# Redesigning a nanobody against toxin CcdB

The target is toxin CcdB from Rhodobacterales: MARFSLHDLPGGGRVVNLQSDFLDWADTRVVAPLVPVEQGPPPAKHLNPMITLDDGQFVLIVQSMAAVRASALGPAVGDLSDHHDAITRAVDMVFQGF

The starting nanobody, numbered sequentially along its chain, is: EVQLVESGGGLVQPGGSLRLSCAASGFTLSSYVTSWVRQAPGKGLEWIGTIYTKGSIYYNPSLKSLVTISRDNSKNTLYLQMNSLRAEDTATYYCAANDLLGFVLSDGDGGYWGQGTTVTVSS

In silico complex, binder last:
């Protein structure tokens, strides 16, 4: 699975793979939840990118990133690499504050 | 004390319909992101759909025309309506619950799961 791959988890919910392809040998992946805009908290500027998918508008909650087993993700159902700059900026906000 | 209990499974003819129930106890179901998942014999888990705390529902696109998810908060129960059933819909059907922002990674190894109810579609 590639960086910025989108997954619909078997137990429900959507996540985006944040982990660099450099670490594709690892049995874990760092992911962040992608929640419908109407279901989550108000998005914080630059921290929570808005992502439009075929089935609606979603917000990436990067501050709630977590490690999961790669086997728990299932097959990718999409790719968000065209949001590279927005996602990378959001990750920088978590760790750098700017 | 936290439990999810699926019911309503059984034998049904092809083309038939079935409504499954998932009764929650020990917690308020509408405070969680809740899902239906199935596992056909010898296959992996297949996500069916998810209802979020504020009521938005998202489905597996390959199943969207066949299923409807609803929640009755007064009964603390999640429902799966299945129509036009086919032999390939034979599976054990599970409900699962997770935190809104914890999704699969809640403190308890990927949320709460029921034991499942078995649906067999056969003539």
């Amino acid at each position: 699975m590639a960086r910025f791959s989108l997954h619909d988890l078997p137990g429900g919910g959507r996540v985006v793979n944040l982990q660099s392809d450099f670490l594709d040998w690892a049995d874990t992946r760092v992911v962040a939840p992608l929640v419908p805009v109407e279901q989550g908290p108000p998005p914080a500027k630059h921290l929570n990118p808005m992502i439009t998918l075929d089935d609606g508008q979603f917000v990436l909650i990067v501050q709630s990133m977590a490690a999961v087993r790669a086997s728990a993700l299932g097959p990718a159902v999409g790719d968000l690499s065209d949001h590279h700059d927005a996602i990378t900026r959001a990750v920088d906000m978590v760790f750098q504050g700017f | 004390e936290v439990q999810l209990v699926e019911s309503g499974g059984g034998l049904v003819q092809p083309g038939g319909s079935l409504r499954l129930s998932c009764a929650a106890s020990g917690f308020t179901l509408s405070s969680y992101v809740t899902s239906w998942v199935r596992q056909a014999p010898g296959k992996g888990l297949e996500w069916i759909g998810t209802i979020y705390t504020k009521g938005s529902i998202y489905y597996n696109p390959s199943l969207k025309s066949l299923v409807t998810i609803s929640r009755d908060n007064s009964k603390n129960t999640l429902y799966l309506q299945m129509n036009s059933l086919r032999a390939e819909d034979t599976a054990t059907y599970y409900c699962a619950a997770n935190d809104l922002l914890g999704f699969v990674l809640s403190d308890g190894d990927g949320g709460y799961w029921g034991q499942g109810t078995t649906v067999t579609v056969s003539s």

Every structure and every effect on binding here comes from a computer model's assessment of the interface, and none is measured.

## Trial 1: N98H, F103I, S106A

What do three substitutions in the binder's CDR3 loop do? Phe103 rests on target Pro33, while Asn98 and Ser106 have no stable partners.

The set is expected to help and becomes the working design. His98 hydrogen-bonds to the backbone of target Gly12, and Ile103 meets target Val15. Binder Leu100 gains target Val35, though Val104 leaves target Leu9. The added bond and hydrophobic packing may both contribute.

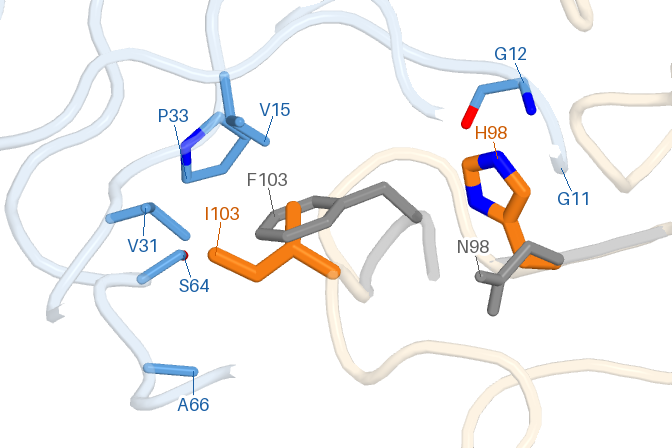
F103I and N98H near target Gly12, Val15 and Pro33, with old side chains gray, new ones orange and target residues blue. In every panel, a dashed line is a polar contact in that particular model; a bond that most other predictions lack is treated as absent in the text.

## Trial 2: K54R, Y58F, D107W

How do two conservative CDR2 substitutions fare alongside a new tryptophan? Binder Lys54 hydrogen-bonds with target Glu38 and Gln39, Tyr58 lies against target Pro36, Asp55 and Phe58, and Asp107 touches target Arg69.

Together they are expected to hurt. Positions 54 and 58 keep their contacts, Trp107 meets target Val68 instead, and binder His98 loses its hydrogen bond. Removing a negative charge beside an arginine could be part of the cost.

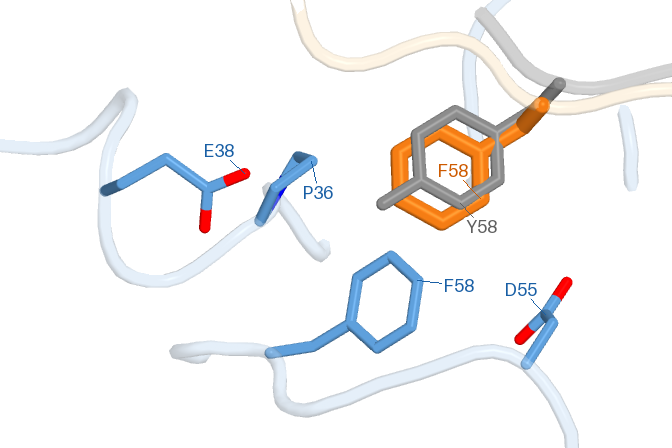
Y58F beside target Pro36, Asp55 and Phe58.

## Trial 3: Y58T, L100A, L101H

Can smaller or more polar side chains serve here? Binder Tyr58 covers target Pro36, Asp55 and Phe58, Leu100 touches target Val35 and Gln39, and Leu101 meets target Ile61.

This combination is expected to hurt. Thr58 keeps only target Phe58, and neither Ala100 nor His101 holds a contact. Binder Tyr52 and Ser56 pick up some packing, but apparently too little to replace the lost hydrophobic surface.

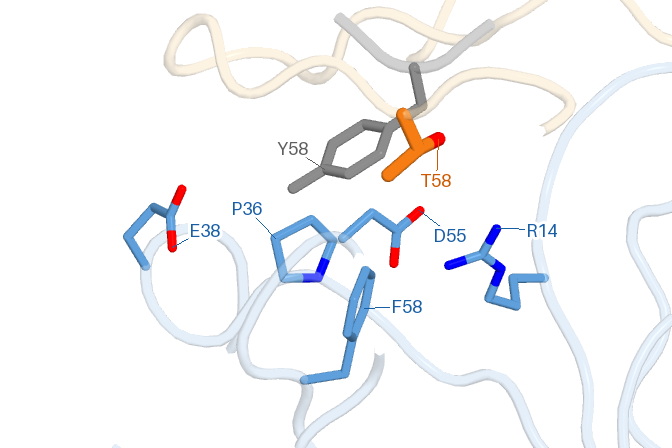
Y58T with target Pro36, Asp55 and Phe58.

## Trial 4: G55I, L100D, L105D

What if two leucines become aspartates and a glycine becomes isoleucine? Binder Leu100 sits on target Val35 and Gln39, Leu105 on target Val68, and Gly55 grazes target Gln39.

These are expected to hurt badly, and the binder can no longer be placed reliably. There are no new contacts to interpret, but burying charges against valines is a plausible penalty.

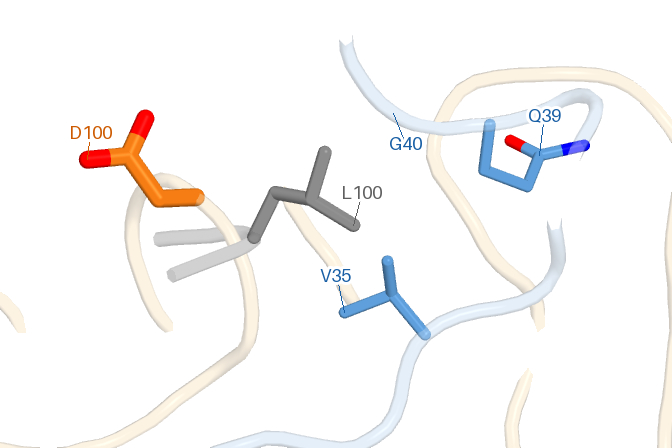
L100D laid onto the earlier design's pose, near target Val35, Gln39 and Gly40.

## Trial 5: H98Q, I103L

Are similar side chains interchangeable at binder positions 98 and 103? His98 bonds to the backbone of target Gly12, and Ile103 contacts target Val15.

The pair is expected to hurt. Gln98 only brushes target Gly11 and Gly12, while Leu103 skims target Leu9, Gly12 and Gly13. Similar chemistry in a different shape seems unable to preserve either interaction.

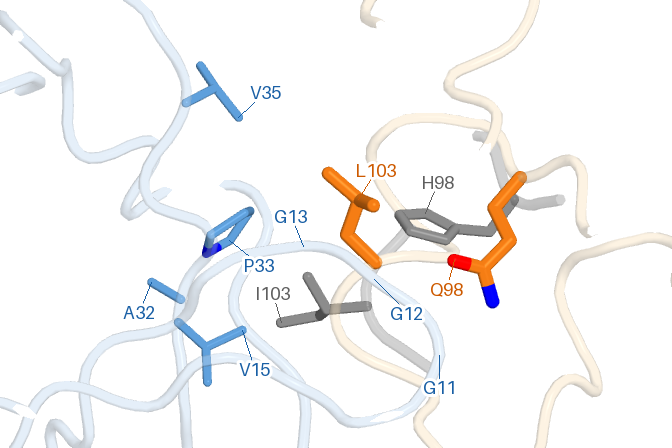
I103L and H98Q near target Gly11, Gly12, Gly13 and Val15.

## Trial 6: G102S, V104P

What comes of making CDR3 less flexible? Neither Gly102 nor Val104 has a consistent target contact in the working design.

The change is expected to help, and both substitutions are carried forward. Pro104 settles against target Leu9, Ser102 finds no partner, and binder His98 loses its hydrogen bond. Replacing glycine and adding proline both restrict the backbone, which may lower the cost of ordering the loop.

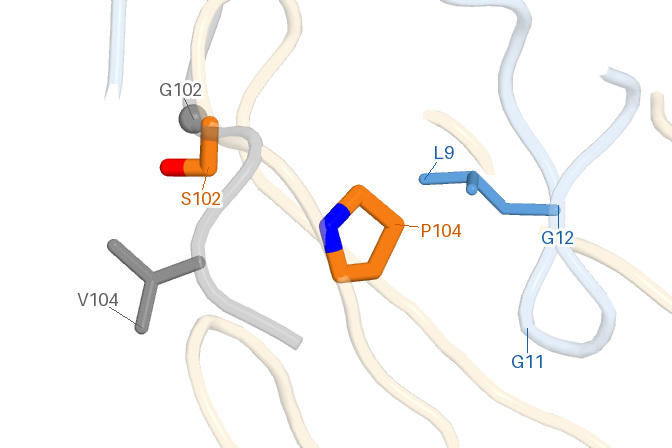
V104P and G102S near target Leu9, Gly11 and Gly12, with the old binder laid onto the new pose.

## Trial 7: H98R, I103H

Do arginine and histidine suit this loop? Binder His98 now lightly touches target Gly11 through Gly13, while Ile103 nestles among target Val15, Val31 and Pro33.

They are expected to hurt considerably. Arg98 makes only glancing contact, and His103 lies against target Val31 and Ala66. Binder Leu101 and Pro104 gain contacts, but Thr53 loses a hydrogen bond to target Gln39. A polar ring on a hydrophobic patch, or an unpaired charge, may be responsible.

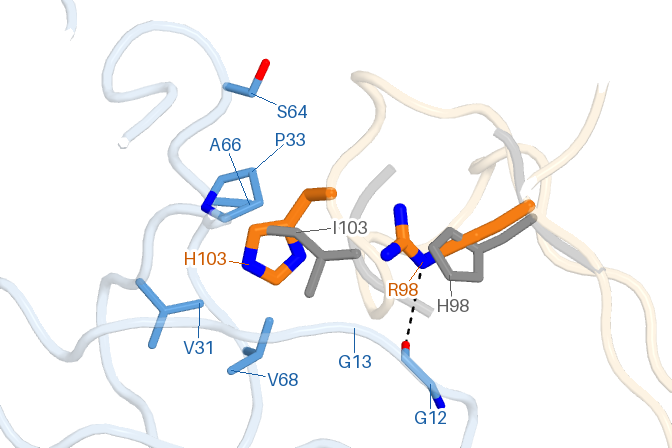
I103H and H98R with target Gly12, Gly13, Val31 and Ala66.

## Trial 8: Y52I, T53S

What happens when two CDR2 side chains shrink? Binder Tyr52 presses against target Pro36 and Gln39, and Thr53 hydrogen-bonds to that glutamine through both backbone and side chain.

This is expected to hurt severely, leaving no dependable model of the complex. Aromatic rings stack well on proline, so losing the tyrosine is a reasonable suspect, although the serine may also matter.

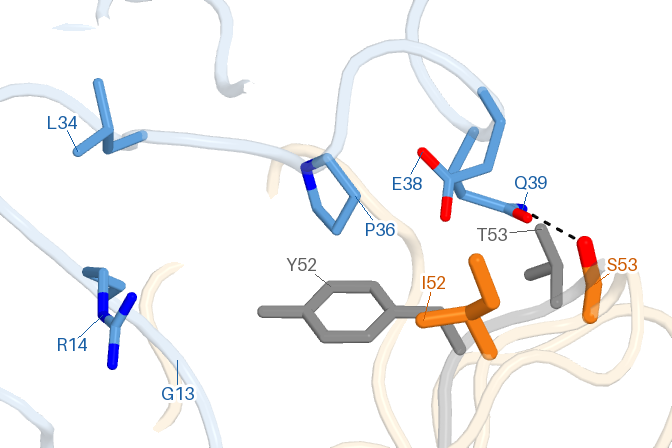
Y52I and T53S near target Pro36, Glu38 and Gln39.

## Trial 9: S35Y, Y52W

How about larger aromatics? Binder Ser35 hydrogen-bonds to the backbone of target Gly11, and Tyr52 contacts target Pro36 and Gln39.

Enlarging both is expected to hurt. Tyr35 trades the bond for packing against target Pro10 and Gly11, while Trp52 keeps its partners and adds target Gly13. Binder Trp47 rearranges its contacts, Val37 leaves target Pro10, and Thr53 loses a bond to target Gln39. The added bulk may unsettle its neighbors.

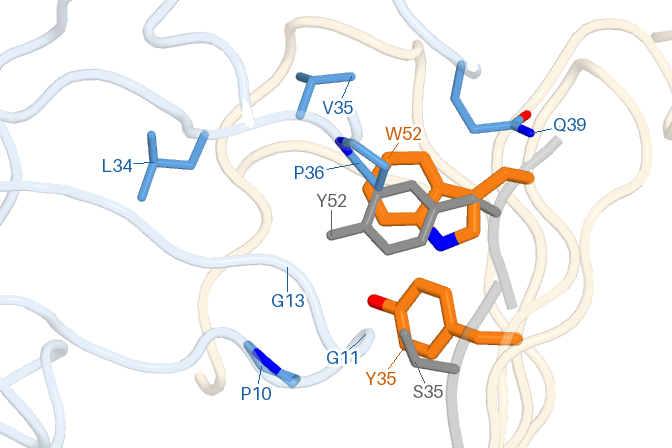
Y52W and S35Y beside target Pro10, Gly11, Pro36 and Gln39.

## Trial 10: S35H, I103P

What do a CDR1 histidine and another CDR3 proline bring? They replace binder Ser35, bonded to target Gly11, and Ile103, which touches target Val15, Val31 and Pro33.

The pair is expected to help and joins the working design. His35 rests on target Gly12, while Pro103 just reaches target Ser64 and Ala66. New backbone hydrogen bonds link binder Trp47 to target Pro10 and binder Leu101 to target Ser64. The benefit may therefore come from how the surrounding residues sit.

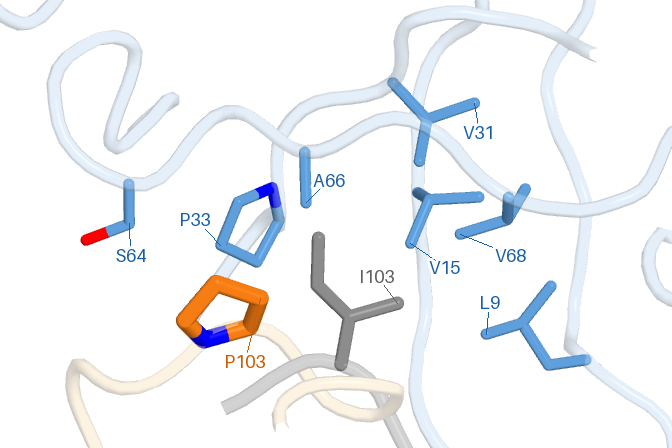
I103P among target Val15, Val31, Pro33, Ser64 and Ala66.

## Trial 11: P104I, L105I, G108D

How does CDR3 respond to two isoleucines and an aspartate? Binder Pro104 now lies on target Val15 and Pro33, whereas Leu105 and Gly108 lack steady partners.

The trio is expected to hurt. Ile104 turns to target Leu9 and Gly12, Ile105 reaches target Val68, and Asp108 stays unengaged. Those contacts may not repay the loss of proline's fit and rigidity.

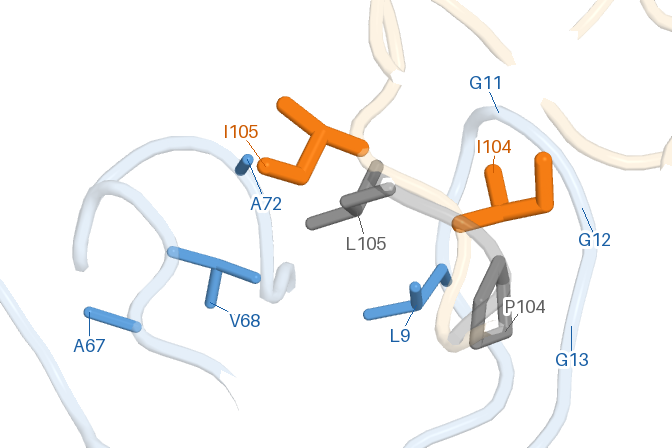
P104I and L105I near target Leu9, Gly12 and Val68.

## Trial 12: H35S, P103L, P104I

What if serine returns to binder position 35 and both CDR3 prolines go? His35 contacts target Gly12, Pro103 grazes target Ser64 and Ala66, and Pro104 covers target Val15 and Pro33.

This is expected to hurt a great deal. Ser35 regains its bond to target Gly11 and Leu103 meets target Pro33, but Ile104 holds nothing. Binder Trp47 also loses its backbone bond to target Pro10. A looser loop and a less well seated framework could both contribute.

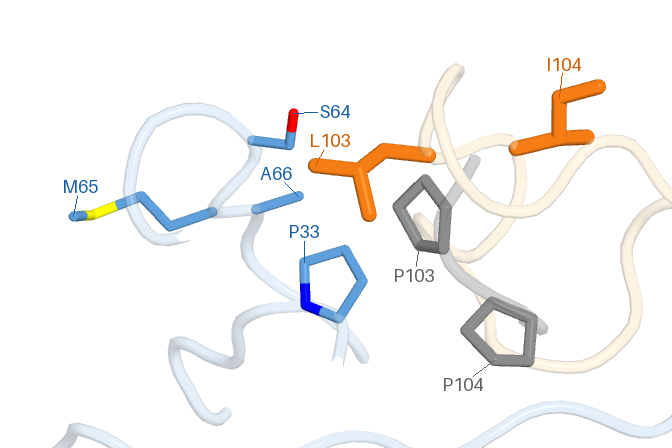
P104I and P103L near target Pro33, Ser64 and Ala66, with the old binder laid onto the new pose.

## Trial 13: P104L, L105M

Do flexible hydrophobic side chains fit here? Binder Pro104 touches target Val15 and Pro33, and Leu105 has no regular contact.

The substitutions are expected to hurt. Met105 reaches target Val68, but Leu104 merely skirts target Leu9, Gly11 and Gly12. As with isoleucine, position 104 leaves its patch, suggesting that proline offers more than hydrophobicity.

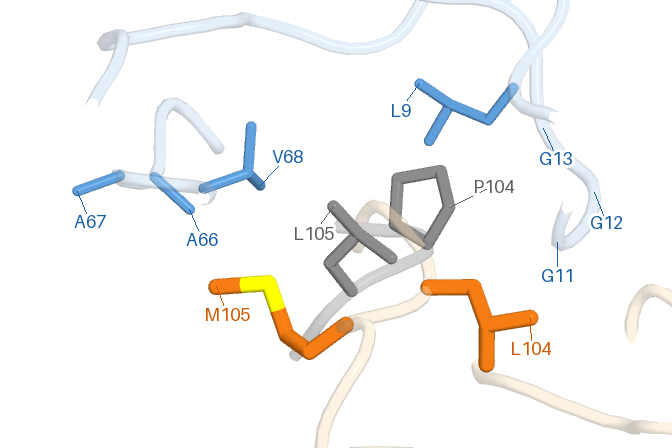
P104L and L105M with target Leu9, Gly11, Gly12 and Val68.

## Trial 14: T53E, L105F

What follows from a glutamate in CDR2 and a phenylalanine in CDR3? Binder Thr53 hydrogen-bonds to target Gln39, while Leu105 lacks a stable partner.

The pair is expected to hurt substantially. The binder shifts, neither new residue holds a contact, and binder Tyr58 parts from target Asp55. Glutamate, longer and charged, probably cannot reproduce threonine's close hydrogen bonding.

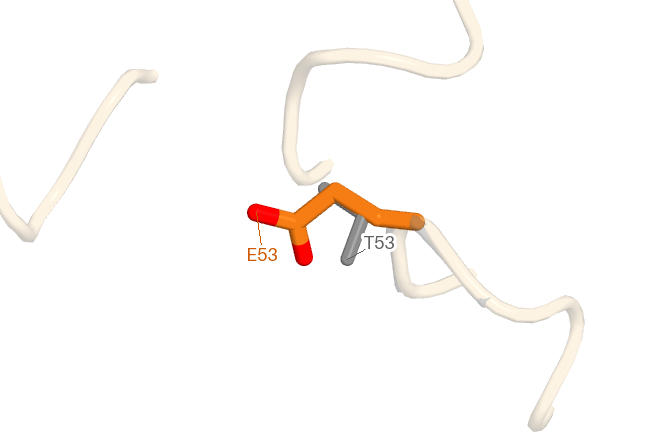
T53E with the old binder laid onto the new pose and no target residue near enough to draw.

## Trial 15: K54Y, G55L

Is there room for bulk at the CDR2 turn? Binder Lys54 bonds to the backbone of target Glu38 and both bonds to and leans on target Gln39, which Gly55 brushes.

These substitutions are expected to hurt greatly, and no trustworthy pose emerges. The turn may need glycine's backbone freedom, lysine's interactions, or both.

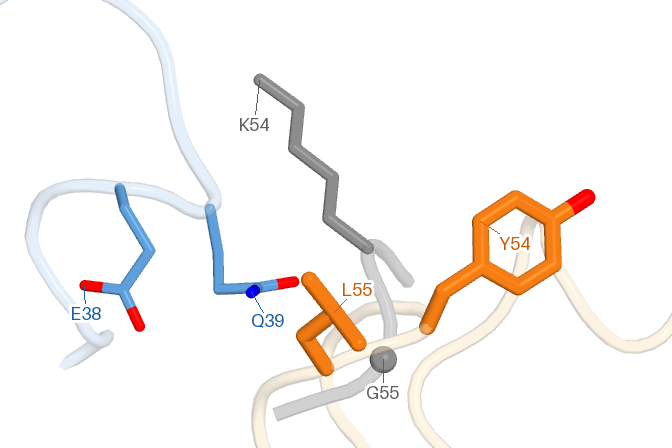
K54Y and G55L laid onto the earlier design's pose, beside target Glu38 and Gln39.

## Trial 16: Y52H, S56N, P104I

Can different polar residues in CDR2 work with isoleucine at 104? Binder Tyr52 contacts target Pro36 and Gln39, Ser56 hydrogen-bonds to target Glu38 and Gln39, and Pro104 sits on target Val15 and Pro33.

The set is expected to hurt badly. The binder's placement becomes too uncertain for contacts to explain why, though disturbing both loops at once is a plausible cause.

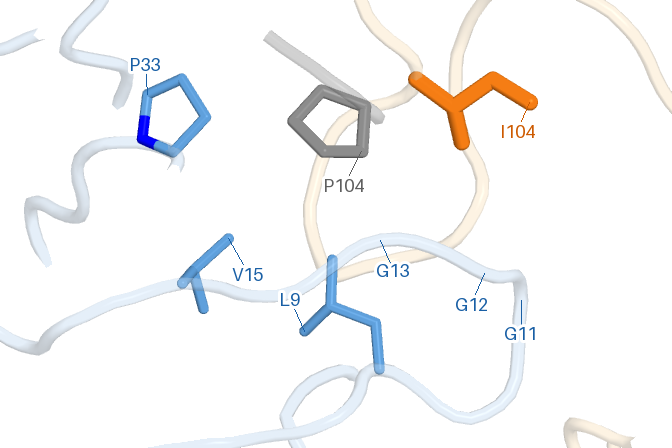
P104I laid onto the earlier design's pose, near target Leu9, Val15 and Pro33.

## Trial 17: H35S, P103L

What do these two substitutions do with Pro104 left in place? Binder His35 touches target Gly12, and Pro103 lightly meets target Ser64 and Ala66.

They are expected to hurt. Ser35 bonds to target Gly11 and Leu103 contacts target Pro33, but binder Trp47 and Leu101 lose their backbone hydrogen bonds, which may be worth more. Trial 12 differs only by adding P104I and fares worse still, supporting a role for Pro104 itself.

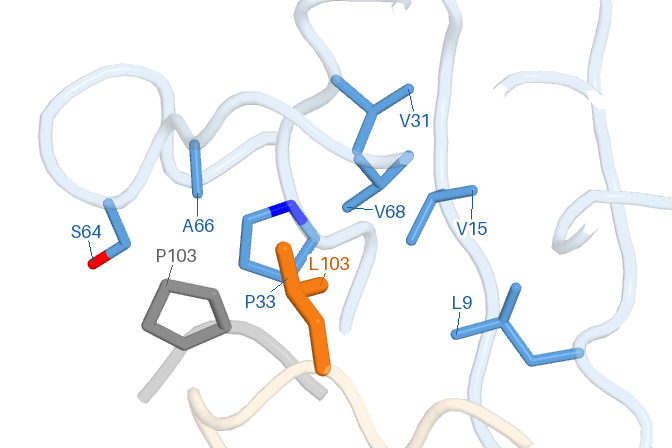
P103L near target Pro33, Ser64 and Ala66.

## Trial 18: S56G, L100K, L101F

What results from removing a hydroxyl, adding a charge and enlarging a leucine? Binder Ser56 bonds to target Glu38 and Gln39, and Leu100 touches target Val35 and Gln39. Leu101 fits against target Pro41 and Ile61, its backbone bonding to target Ser64.

The combination is expected to hurt severely, with no reliable binding arrangement predicted. Lost hydrogen bonds, a charge beside valine and crowding by the ring are all possible causes.

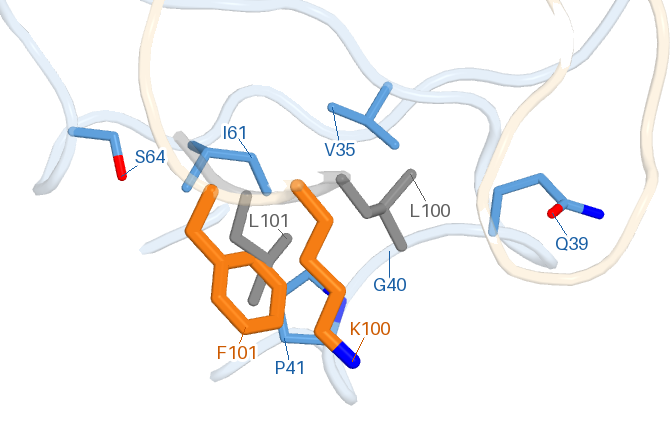
L101F and L100K with target Val35, Gln39, Pro41 and Ile61.

## The resulting design

The best design is the one from trial 10, carrying S35H, N98H, G102S, F103P, V104P and S106A. It is predicted to bind much better than the start, with moderate confidence in the modelled interface.

Its sequence is: EVQLVESGGGLVQPGGSLRLSCAASGFTLSSYVTHWVRQAPGKGLEWIGTIYTKGSIYYNPSLKSLVTISRDNSKNTLYLQMNSLRAEDTATYYCAAHDLLSPPLADGDGGYWGQGTTVTVSS

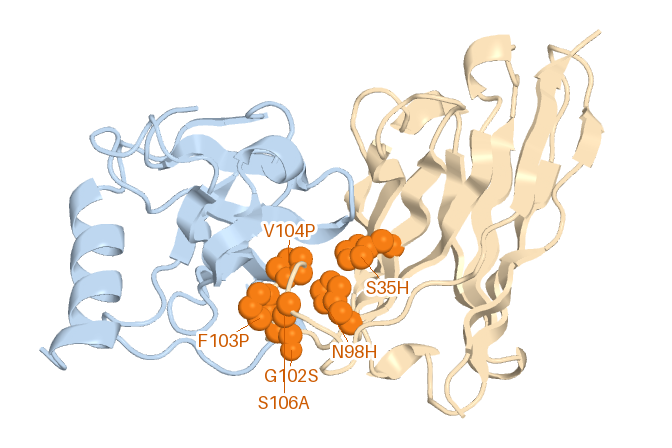
The whole final complex, with the target pale blue, the binder pale orange and side chains that differ from the start as orange spheres.

## What CcdB wants from a binder

Around target Pro36, Glu38 and Gln39, the predictions favor the original CDR2: aromatic Tyr52 and Tyr58 for packing, Thr53, Lys54 and Ser56 for hydrogen bonds, and small Gly55 at the turn. Every trial that alters this loop is expected to hurt, although grouped substitutions obscure the individual causes.

In CDR3, they favor leucines at 100 and 101, facing target Val35 and Ile61 respectively, followed by a constrained loop. Binder Pro104 covers target Val15 and Pro33, while Pro103 may contribute mainly through shape.

Against the target's Pro10 to Gly12 loop, they favor binder His35, introduced together with Pro103, alongside hydrophobic framework residues Val37, Leu45 and Trp47. Arrangements that preserve the backbone hydrogen bonds of binder Trp47 and Leu101 appear preferable.

The predictions argue against charges at binder positions 53 and 100, bulk at 55, trimming the hydrophobic contacts, and replacing Pro104. Extra side-chain contacts alone are a poor guide, since several variants gain them and are still expected to bind less well.